# Mutations in a minibinder against translation initiation factor IF-3

The target was translation initiation factor IF-3 from the Parcubacteria group.

Target sequence: MRISPVRLIDEEGQQVGVVPTEQALQMARERELDLVEIVPSVRPPIVKIMDFGKFQYQKAKEEQQQRSKQKKTEVKGIRLGLKTDDHDLDVRRKQAEKFLSQGNKVKIEIRLRGREKAHQPLARQTLNNFIMSISSPSKIEQEIKKFPGGFNVVIAPK

Starting binder sequence: SLAEEMIDAYAPLLAAVWRAEGRAKRRARRRGLSTTAIEQAFFRLRRAMNAVFFRLIERERERERARELGLGGHHHDDQ

Here is the predicted structure of the unmutated complex.
Amino acid sequence: MRISPVRLIDEEGQQVGVVPTEQALQMARERELDLVEIVPSVRPPIVKIMDFGKFQYQKAKEEQQQRSKQKKTEVKGIRLGLKTDDHDLDVRRKQAEKFLSQGNKVKIEIRLRGREKAHQPLARQTLNNFIMSISSPSKIEQEIKKFPGGFNVVIAPK
Amino acid sequence: SLAEEMIDAYAPLLAAVWRAEGRAKRRARRRGLSTTAIEQAFFRLRRAMNAVFFRLIERERERERARELGLGGHHHDDQ
């Protein structure tokens, strides 16, 4: 059902007032513009005469910029192997702590090659032990997850 | 209702923000400048204003529902 009446703001930003929806549509047609719901959640809804295509473009552009801001929070990668020795593990741990201190998320992968794929419980345990060794405040954002090449996890600063 | 009074007050404020954008864009055009940044800034502003207004309206609707149900905790809890 079409909602009527509406509270209308004209193309110049002047408040016309509460009018029947058909009258608002007629006014938009006369100006070769559209009737756009600005605040649809109230009754009568607040609507404006404006170019709908421009409104949708502005909305899409803002949503794209929000996605770009989320990409500025980087996810740094750290890779382990099943036979990574204690020294290399310590280097990787310190690297993870540095990334977390900088406000970055850390994706930690353990890759299994060839016959190593038979050792999936050990790989999961190795990854879990590494996470537990990190002293920086952190939280698990993505639990340990299997992928075709091994296991990974994502941790974030707390 | 109080919610209706809030809507009546919000509509002219929103209209004034649209007019302020119009003035800023006209000034930019007289200087030969693009209006794109102004349009984006005012879109963000209106989006933020609507978000705040929605929260205020939702809170008032919750209070109205509580009054209609006669819940004693609403205004009878030693204010």
């Amino acid at each position: 059902m079409r909602i009527s009446p509406v509270r209308l703001i004209d193309e110049e930003g002047q408040q016309v007032g509460v009018v029947p929806t058909e009258q608002a549509l007629q006014m938009a047609r006369e100006r070769e513009l559209d009737l756009v719901e600005i605040v649809p959640s109230v009754r009568p809804p607040i609507v404006k005469i404006m170019d709908f295509g421009k409104f949708q473009y502005q909305k899409a552009k803002e949503e794209q910029q929000q996605r770009s801001k989320q990409k500025k929070t980087e996810v740094k990668g750290i890779r382990l192997g099943l036979k990574t020795d204690d020294h290399d593990l310590d280097v990787r741990r310190k690297q993870a702590e540095k990334f977390l201190s900088q406000g970055n998320k850390v994706k930690i992968e353990i890759r299994l090659r060839g016959r190593e794929k038979a050792h999936q419980p050990l790989a999961r345990q190795t990854l879990n032990n590494f996470i537990m060794s990190i002293s920086s405040p952190s939280k698990i954002e993505q639990e340990i997850k299997k992928f075709p090449g091994g296991f990974n996890v994502v941790i974030a600063p707390k | 209702s109080l919610a209706e009074e809030m809507i009546d007050a919000y509509a002219p404020l929103l209209a004034a923000v649209w007019r302020a954008e119009g003035r800023a864009k006209r000034r930019a055009r007289r200087r030969g400048l693009s209006t794109t940044a102004i349009e984006q800034a005012f879109f963000r502003l209106r989006r933020a204003m609507n978000a705040v207004f929605f929260r205020l309206i939702e809170r008032e609707r919750e209070r109205e529902r509580a009054r209609e149900l006669g819940l004693g905790g609403h205004h009878h809890d030693d204010q």

All structures and binding outcomes described here were computed, and none was measured.

## Glutamine in place of Ala11

The starting binder served as the first template. Its Ala11, in helix 1, lay against target Arg7. With glutamine there, predicted affinity fell sharply. No reliable complex emerged, possibly because the longer side chain had too little room.

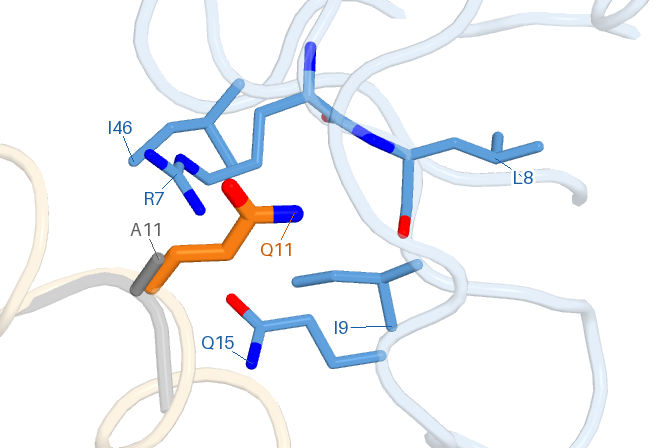
Glutamine (orange) in place of Ala11 (gray), overlaid on the template's pose, with target residues including Arg7 and Ile46 in blue. Only one of the repeated predictions is pictured each time, with dashes for its possible hydrogen bonds; the description keeps to bonds found in a majority of the models.

## Methionine in place of Ala3

Methionine replaced Ala3, a helix 1 residue with no lasting target contact. The mutant was predicted to bind better and became the template. Met3 made no lasting contact either, although binder Pro12 now met target Gln15, so any benefit was presumably indirect.

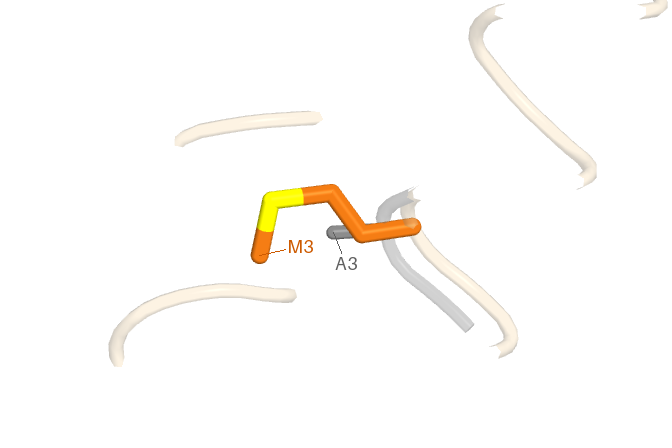
Methionine in place of Ala3, with no target residue near enough to show.

## Glycine in place of Ala11 and isoleucine in place of Phe43

Ala11 touched target Arg7, while Phe43, in helix 2, nestled among target Phe55, Gln58, Lys59 and Glu62. Mutating both was predicted to be severely damaging, and the binder could not be placed reliably. Glycine may have loosened its helix and isoleucine may have covered less surface, but their effects could not be separated.

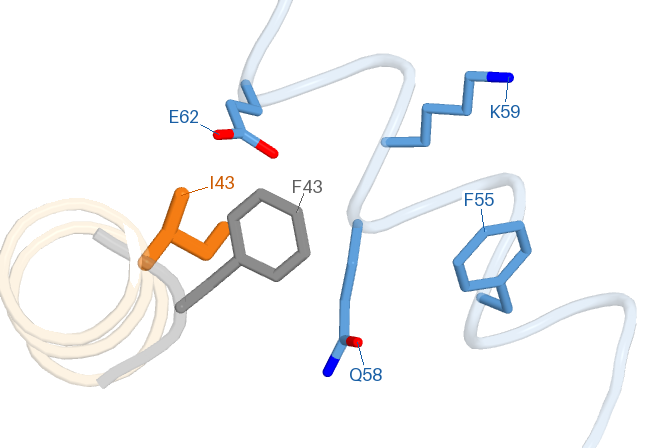
Isoleucine in place of Phe43, beside target Phe55, Gln58, Lys59 and Glu62.

## Glutamine in place of Glu39

Glu39, in helix 2, formed a salt bridge with target Lys54. Predicted affinity decreased when glutamine took its place. The new residue only grazed target Gln58, and since the two side chains are similar in size, the lost charge was the likely cause.

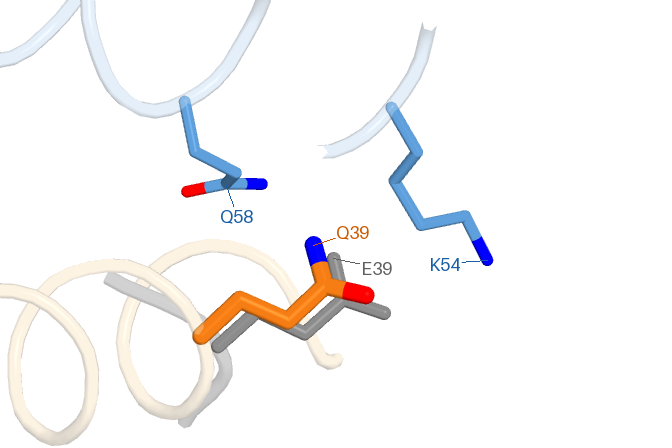
Glutamine in place of Glu39, near target Lys54 and Gln58.

## Glutamine in place of Ala11, alongside Met3

The alanine facing target Arg7 was again changed to glutamine, now in the template carrying Met3. This mutant was predicted to bind far worse and gave no dependable complex. Met3 evidently did not offset the presumed crowding.

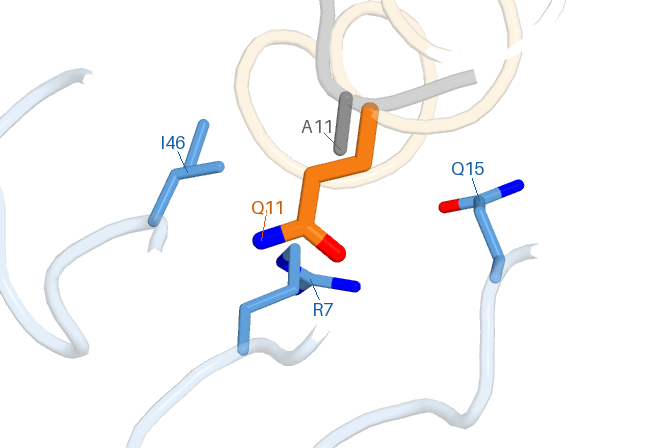
Glutamine in place of Ala11, overlaid on the template's pose near target Arg7, Gln15 and Ile46.

## Glutamine in place of Ile7

Ile7, in helix 1, rested on target Val42. Substituting glutamine was predicted to be damaging. Gln7 still reached Val42, and binder Arg47 gained a salt bridge with target Glu62, but a polar amide probably suited the valine less well than isoleucine had.

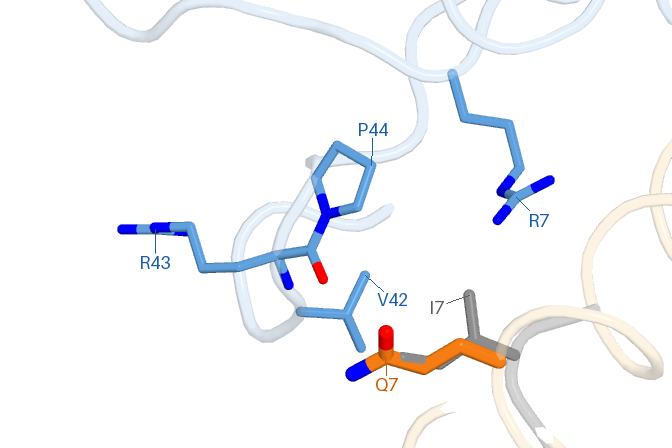
Glutamine in place of Ile7, beside target Arg7, Val42, Arg43 and Pro44.

## Methionine in place of Phe53

The ring of Phe53, in helix 2, lay on target Val39. With methionine there, predicted affinity fell. Met53 kept no consistent contact, suggesting that a flexible chain covered this nonpolar spot less effectively than a rigid ring.

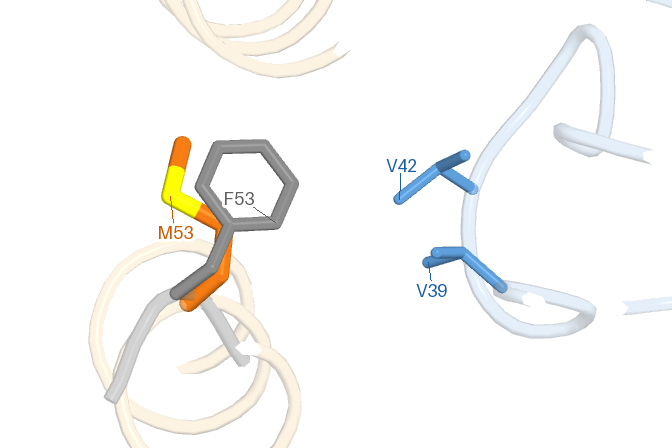
Methionine in place of Phe53, near target Val39 and Val42.

## Valine in place of Leu14 and threonine in place of Asn50

Both original residues engaged target Ile38: Leu14 leaned on it from helix 1, and Asn50 hydrogen-bonded to its backbone from helix 2. The double mutant was predicted to bind worse. Val14 met target Ile9 instead, while Thr50 lost the hydrogen bond and merely brushed target Val39. Shorter reach at either position could have been responsible.

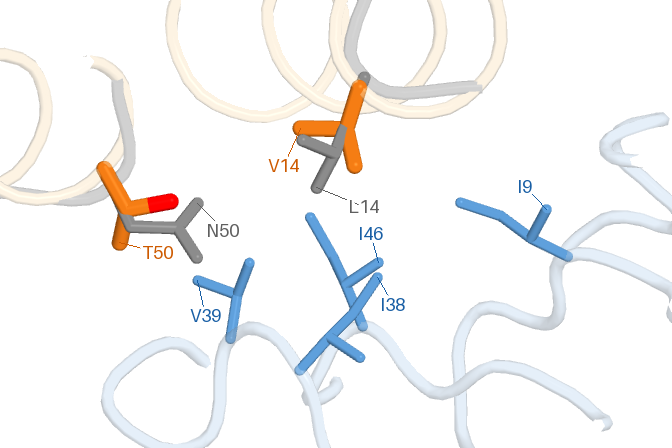
Valine in place of Leu14 and threonine in place of Asn50, with target Ile9, Ile38, Val39 and Ile46.

## Alanine in place of Pro12

Pro12 sat within helix 1, against target Gln15. Predicted affinity rose with alanine, and this mutant became the template. The backbone of Ala12 hydrogen-bonded to Gln15, binder Ile7 added contacts with target Arg7 and Ile46, and binder Tyr10 met target Val39. Proline lacks an amide hydrogen and distorts helices, so its removal may have let the helix settle against the target.

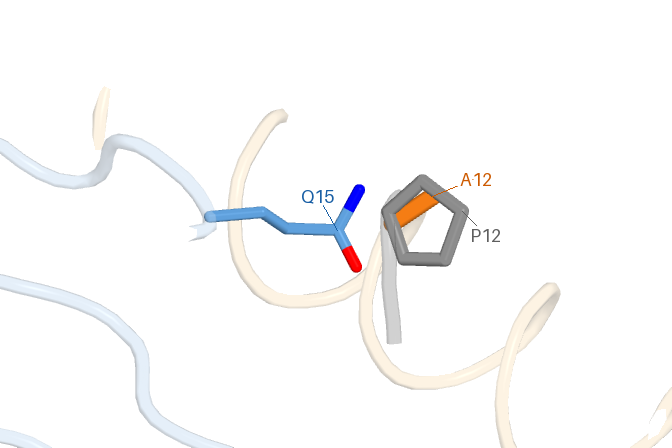
Alanine in place of Pro12, beside target Gln15.

## Lysine in place of Arg47

Arg47, in helix 2, only skimmed target Lys59. Lysine was predicted to be tolerated, with no clear gain, so the template stayed. Lys47 made faint contact with target Glu62 and Gln66, consistent with a peripheral position.

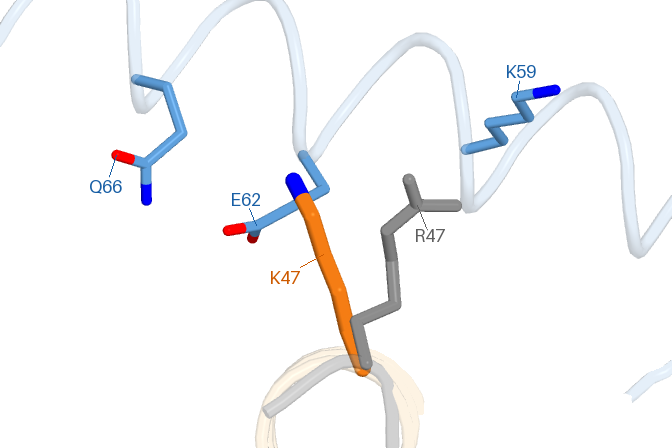
Lysine in place of Arg47, near target Lys59, Glu62 and Gln66.

## Aspartate in place of Ala15

Aspartate replaced Ala15, which sat against target Ile9 from helix 1. Predicted affinity decreased steeply, and no convincing bound arrangement was found. Pressing a larger, charged group against a hydrophobic side chain was probably costly.

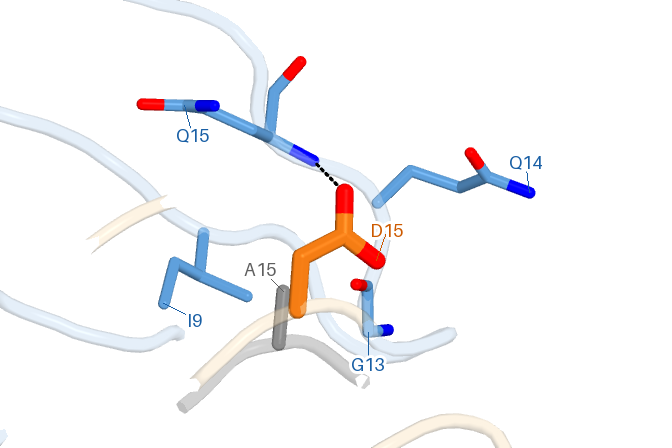
Aspartate in place of Ala15, with target Ile9, Gly13, Gln14 and Gln15.

## Phenylalanine in place of Ile57

Ile57, in helix 2, contacted target Val42. Phenylalanine left predicted affinity essentially unchanged and was not retained. Both Phe57 and binder Phe53 now touched Val42, and either hydrophobic residue seemed adequate at position 57.

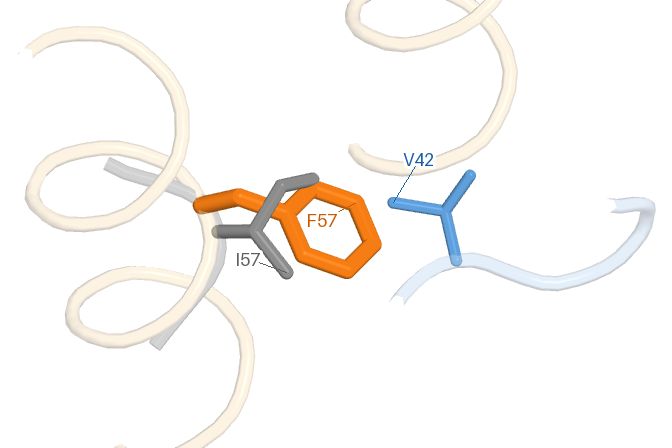
Phenylalanine in place of Ile57, beside target Val42.

## Leucine in place of Ile7

In this template, Ile7 touched target Arg7, Val42 and Ile46. The mutant carrying its isomer, leucine, was predicted to bind worse. Leu7 lost Ile46, binder Tyr10 and Phe53 left target Val39, and binder Arg61 lost its hydrogen bond to the backbone of target Ser41. Side-chain shape here apparently influenced how both helices sat.

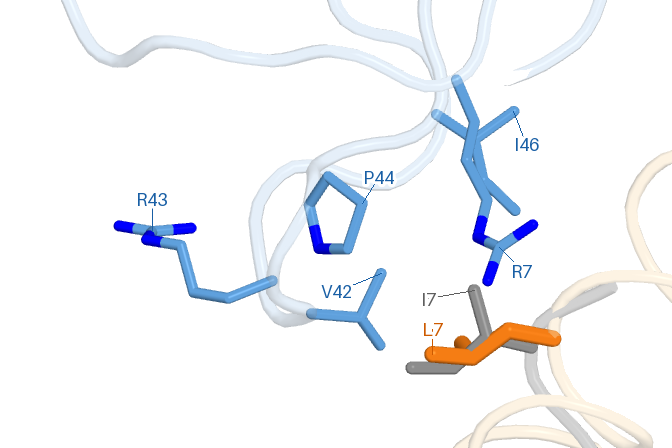
Leucine in place of Ile7, with target residues including Arg7, Val42 and Ile46.

## Histidine in place of Asp77

Asp77 lay in the binder's terminal loop, without persistent target contact. The histidine mutant was predicted to bind about equally well and was set aside. His77 also stayed out of the interface, which probably explained the indifference.

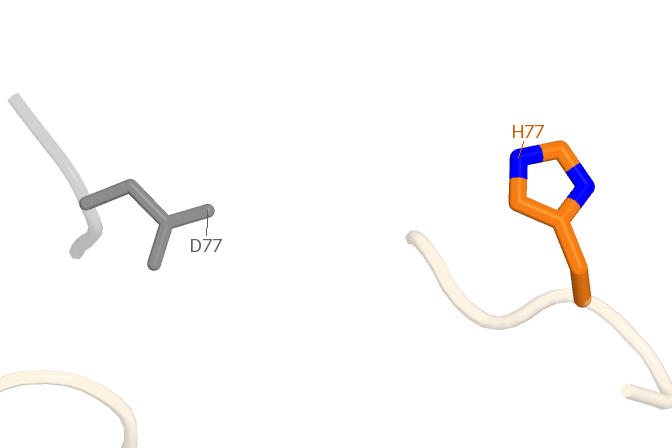
Histidine in place of Asp77, with the template overlaid on the mutant's pose and no target residue nearby.

## Threonine in place of Ile7 and glutamine in place of Arg47

Ile7 contacted target Arg7, Val42 and Ile46, whereas Arg47 scarcely reached target Lys59. Together the mutations were predicted to be tolerated, leaving the template unchanged. Thr7 kept all of isoleucine's partners, Gln47 had no stable partner, and binder Phe53 gained target Val42. Threonine shares isoleucine's branch at the beta carbon, which may have preserved the fit, although compensation by Gln47 could not be excluded.

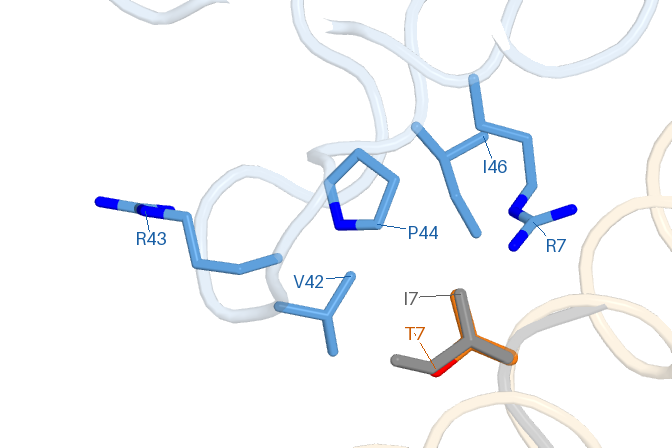
Threonine in place of Ile7, with target residues including Arg7, Val42 and Ile46.

## Tyrosine in place of Arg44

Arg44, in helix 2, lay along target Glu62, formed a salt bridge with it and hydrogen-bonded to target Gln65. With tyrosine, predicted affinity fell. Tyr44 made only glancing contact with target Glu62 and Gln66, and binder Phe53 lost target Val39. A neutral ring presumably could not replace arginine's polar interactions.

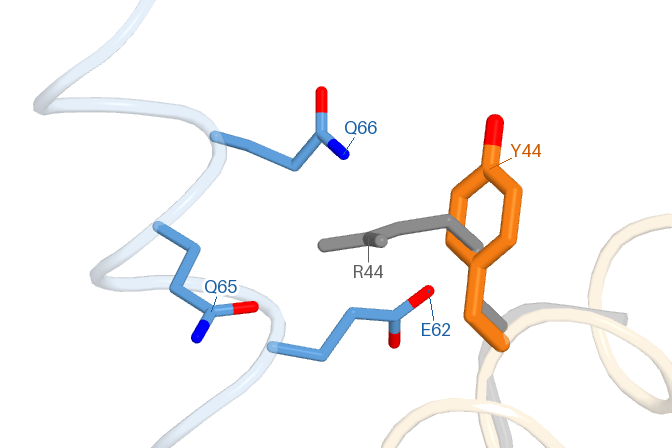
Tyrosine in place of Arg44, near target Glu62, Gln65 and Gln66.

## Serine in place of Phe43

Serine replaced the ring lodged among target Phe55, Gln58, Lys59 and Glu62. The mutation was predicted to be damaging. Ser43 hydrogen-bonded to Glu62, but binder Arg44 lost its packing and salt bridge there, and binder Gln40 parted from target Lys61. The ring probably both covered the target helix and positioned its own neighbors.

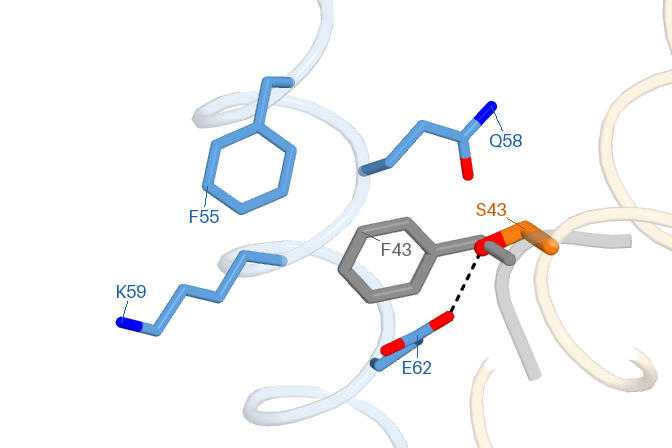
Serine in place of Phe43, beside target Phe55, Gln58, Lys59 and Glu62.

## Proline in place of Asp8 and leucine in place of Phe54

Asp8, in helix 1, lay against target Arg7 and formed a salt bridge with it, while Phe54, in helix 2, rested on target Ser41. Predicted affinity increased with the pair of mutations, and both entered the template. Pro8 touched Arg7 without the salt bridge, Leu54 only grazed target Val39 and Ser41, and binder Ile7 lost Arg7. These contacts did not explain the gain, and neither mutation could be credited alone.

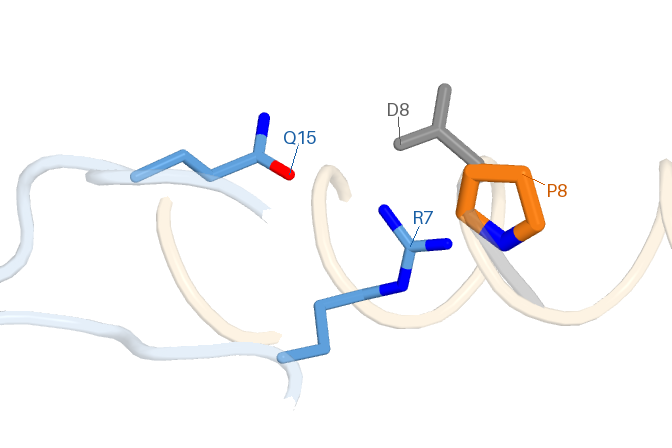
Proline in place of Asp8, near target Arg7 and Gln15.

## Histidine in place of Tyr10

Tyr10, in helix 1, leaned on target Val39. The histidine mutant was predicted to bind much worse, and its position on the target was uncertain. The smaller, more polar ring may have been a poor partner for valine.

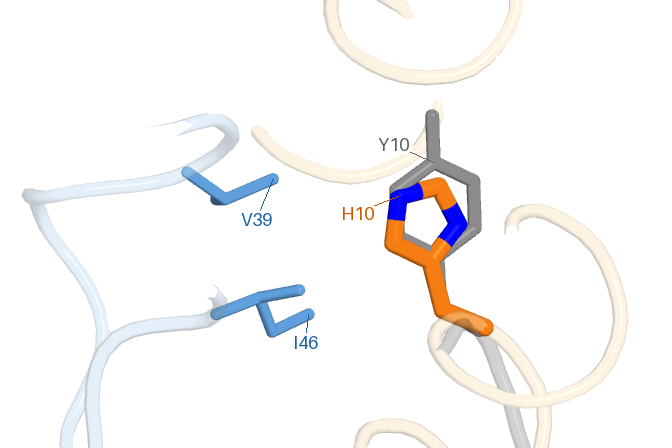
Histidine in place of Tyr10, overlaid on the template's pose near target Val39 and Ile46.

## The binder with Met3, Pro8, Ala12 and Leu54

The best design carried methionine in place of Ala3, proline in place of Asp8, alanine in place of Pro12 and leucine in place of Phe54. It was predicted to bind far better than the starting binder, through a confidently modelled interface.

Final sequence: SLMEEMIPAYAALLAAVWRAEGRAKRRARRRGLSTTAIEQAFFRLRRAMNAVFLRLIERERERERARELGLGGHHHDDQ

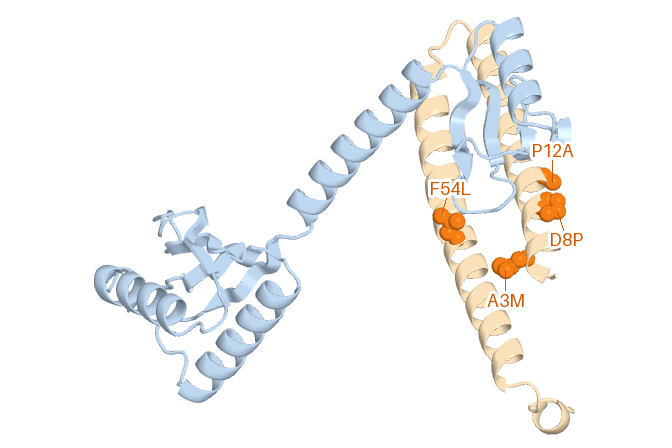
The final complex, with the target pale blue, the binder pale orange and the mutated side chains as orange spheres.

## What the predictions favored

Along binder helix 1, the predictions favored a close, largely nonpolar fit to the target's strands and adjoining loops. This meant a beta-branched residue at position 7 against target Val42 and Ile46, tyrosine at 10 against target Val39, and alanine at 11 and 15 facing target Arg7 and Ile9. Alanine was also preferred to proline at 12.

Along helix 2, they favored phenylalanine at 43, flanked by glutamate at 39 for target Lys54 and arginine at 44 for target Glu62. Binder Phe53 was best retained, as were Leu14 and Asn50, judged as a pair. Positions 47, 57 and 77 accepted the alternatives tried.

The predictions argued against removing the charges at 39 and 44 or the rings at 43 and 53, and most strongly against histidine at 10 and larger polar or charged side chains at 11 and 15.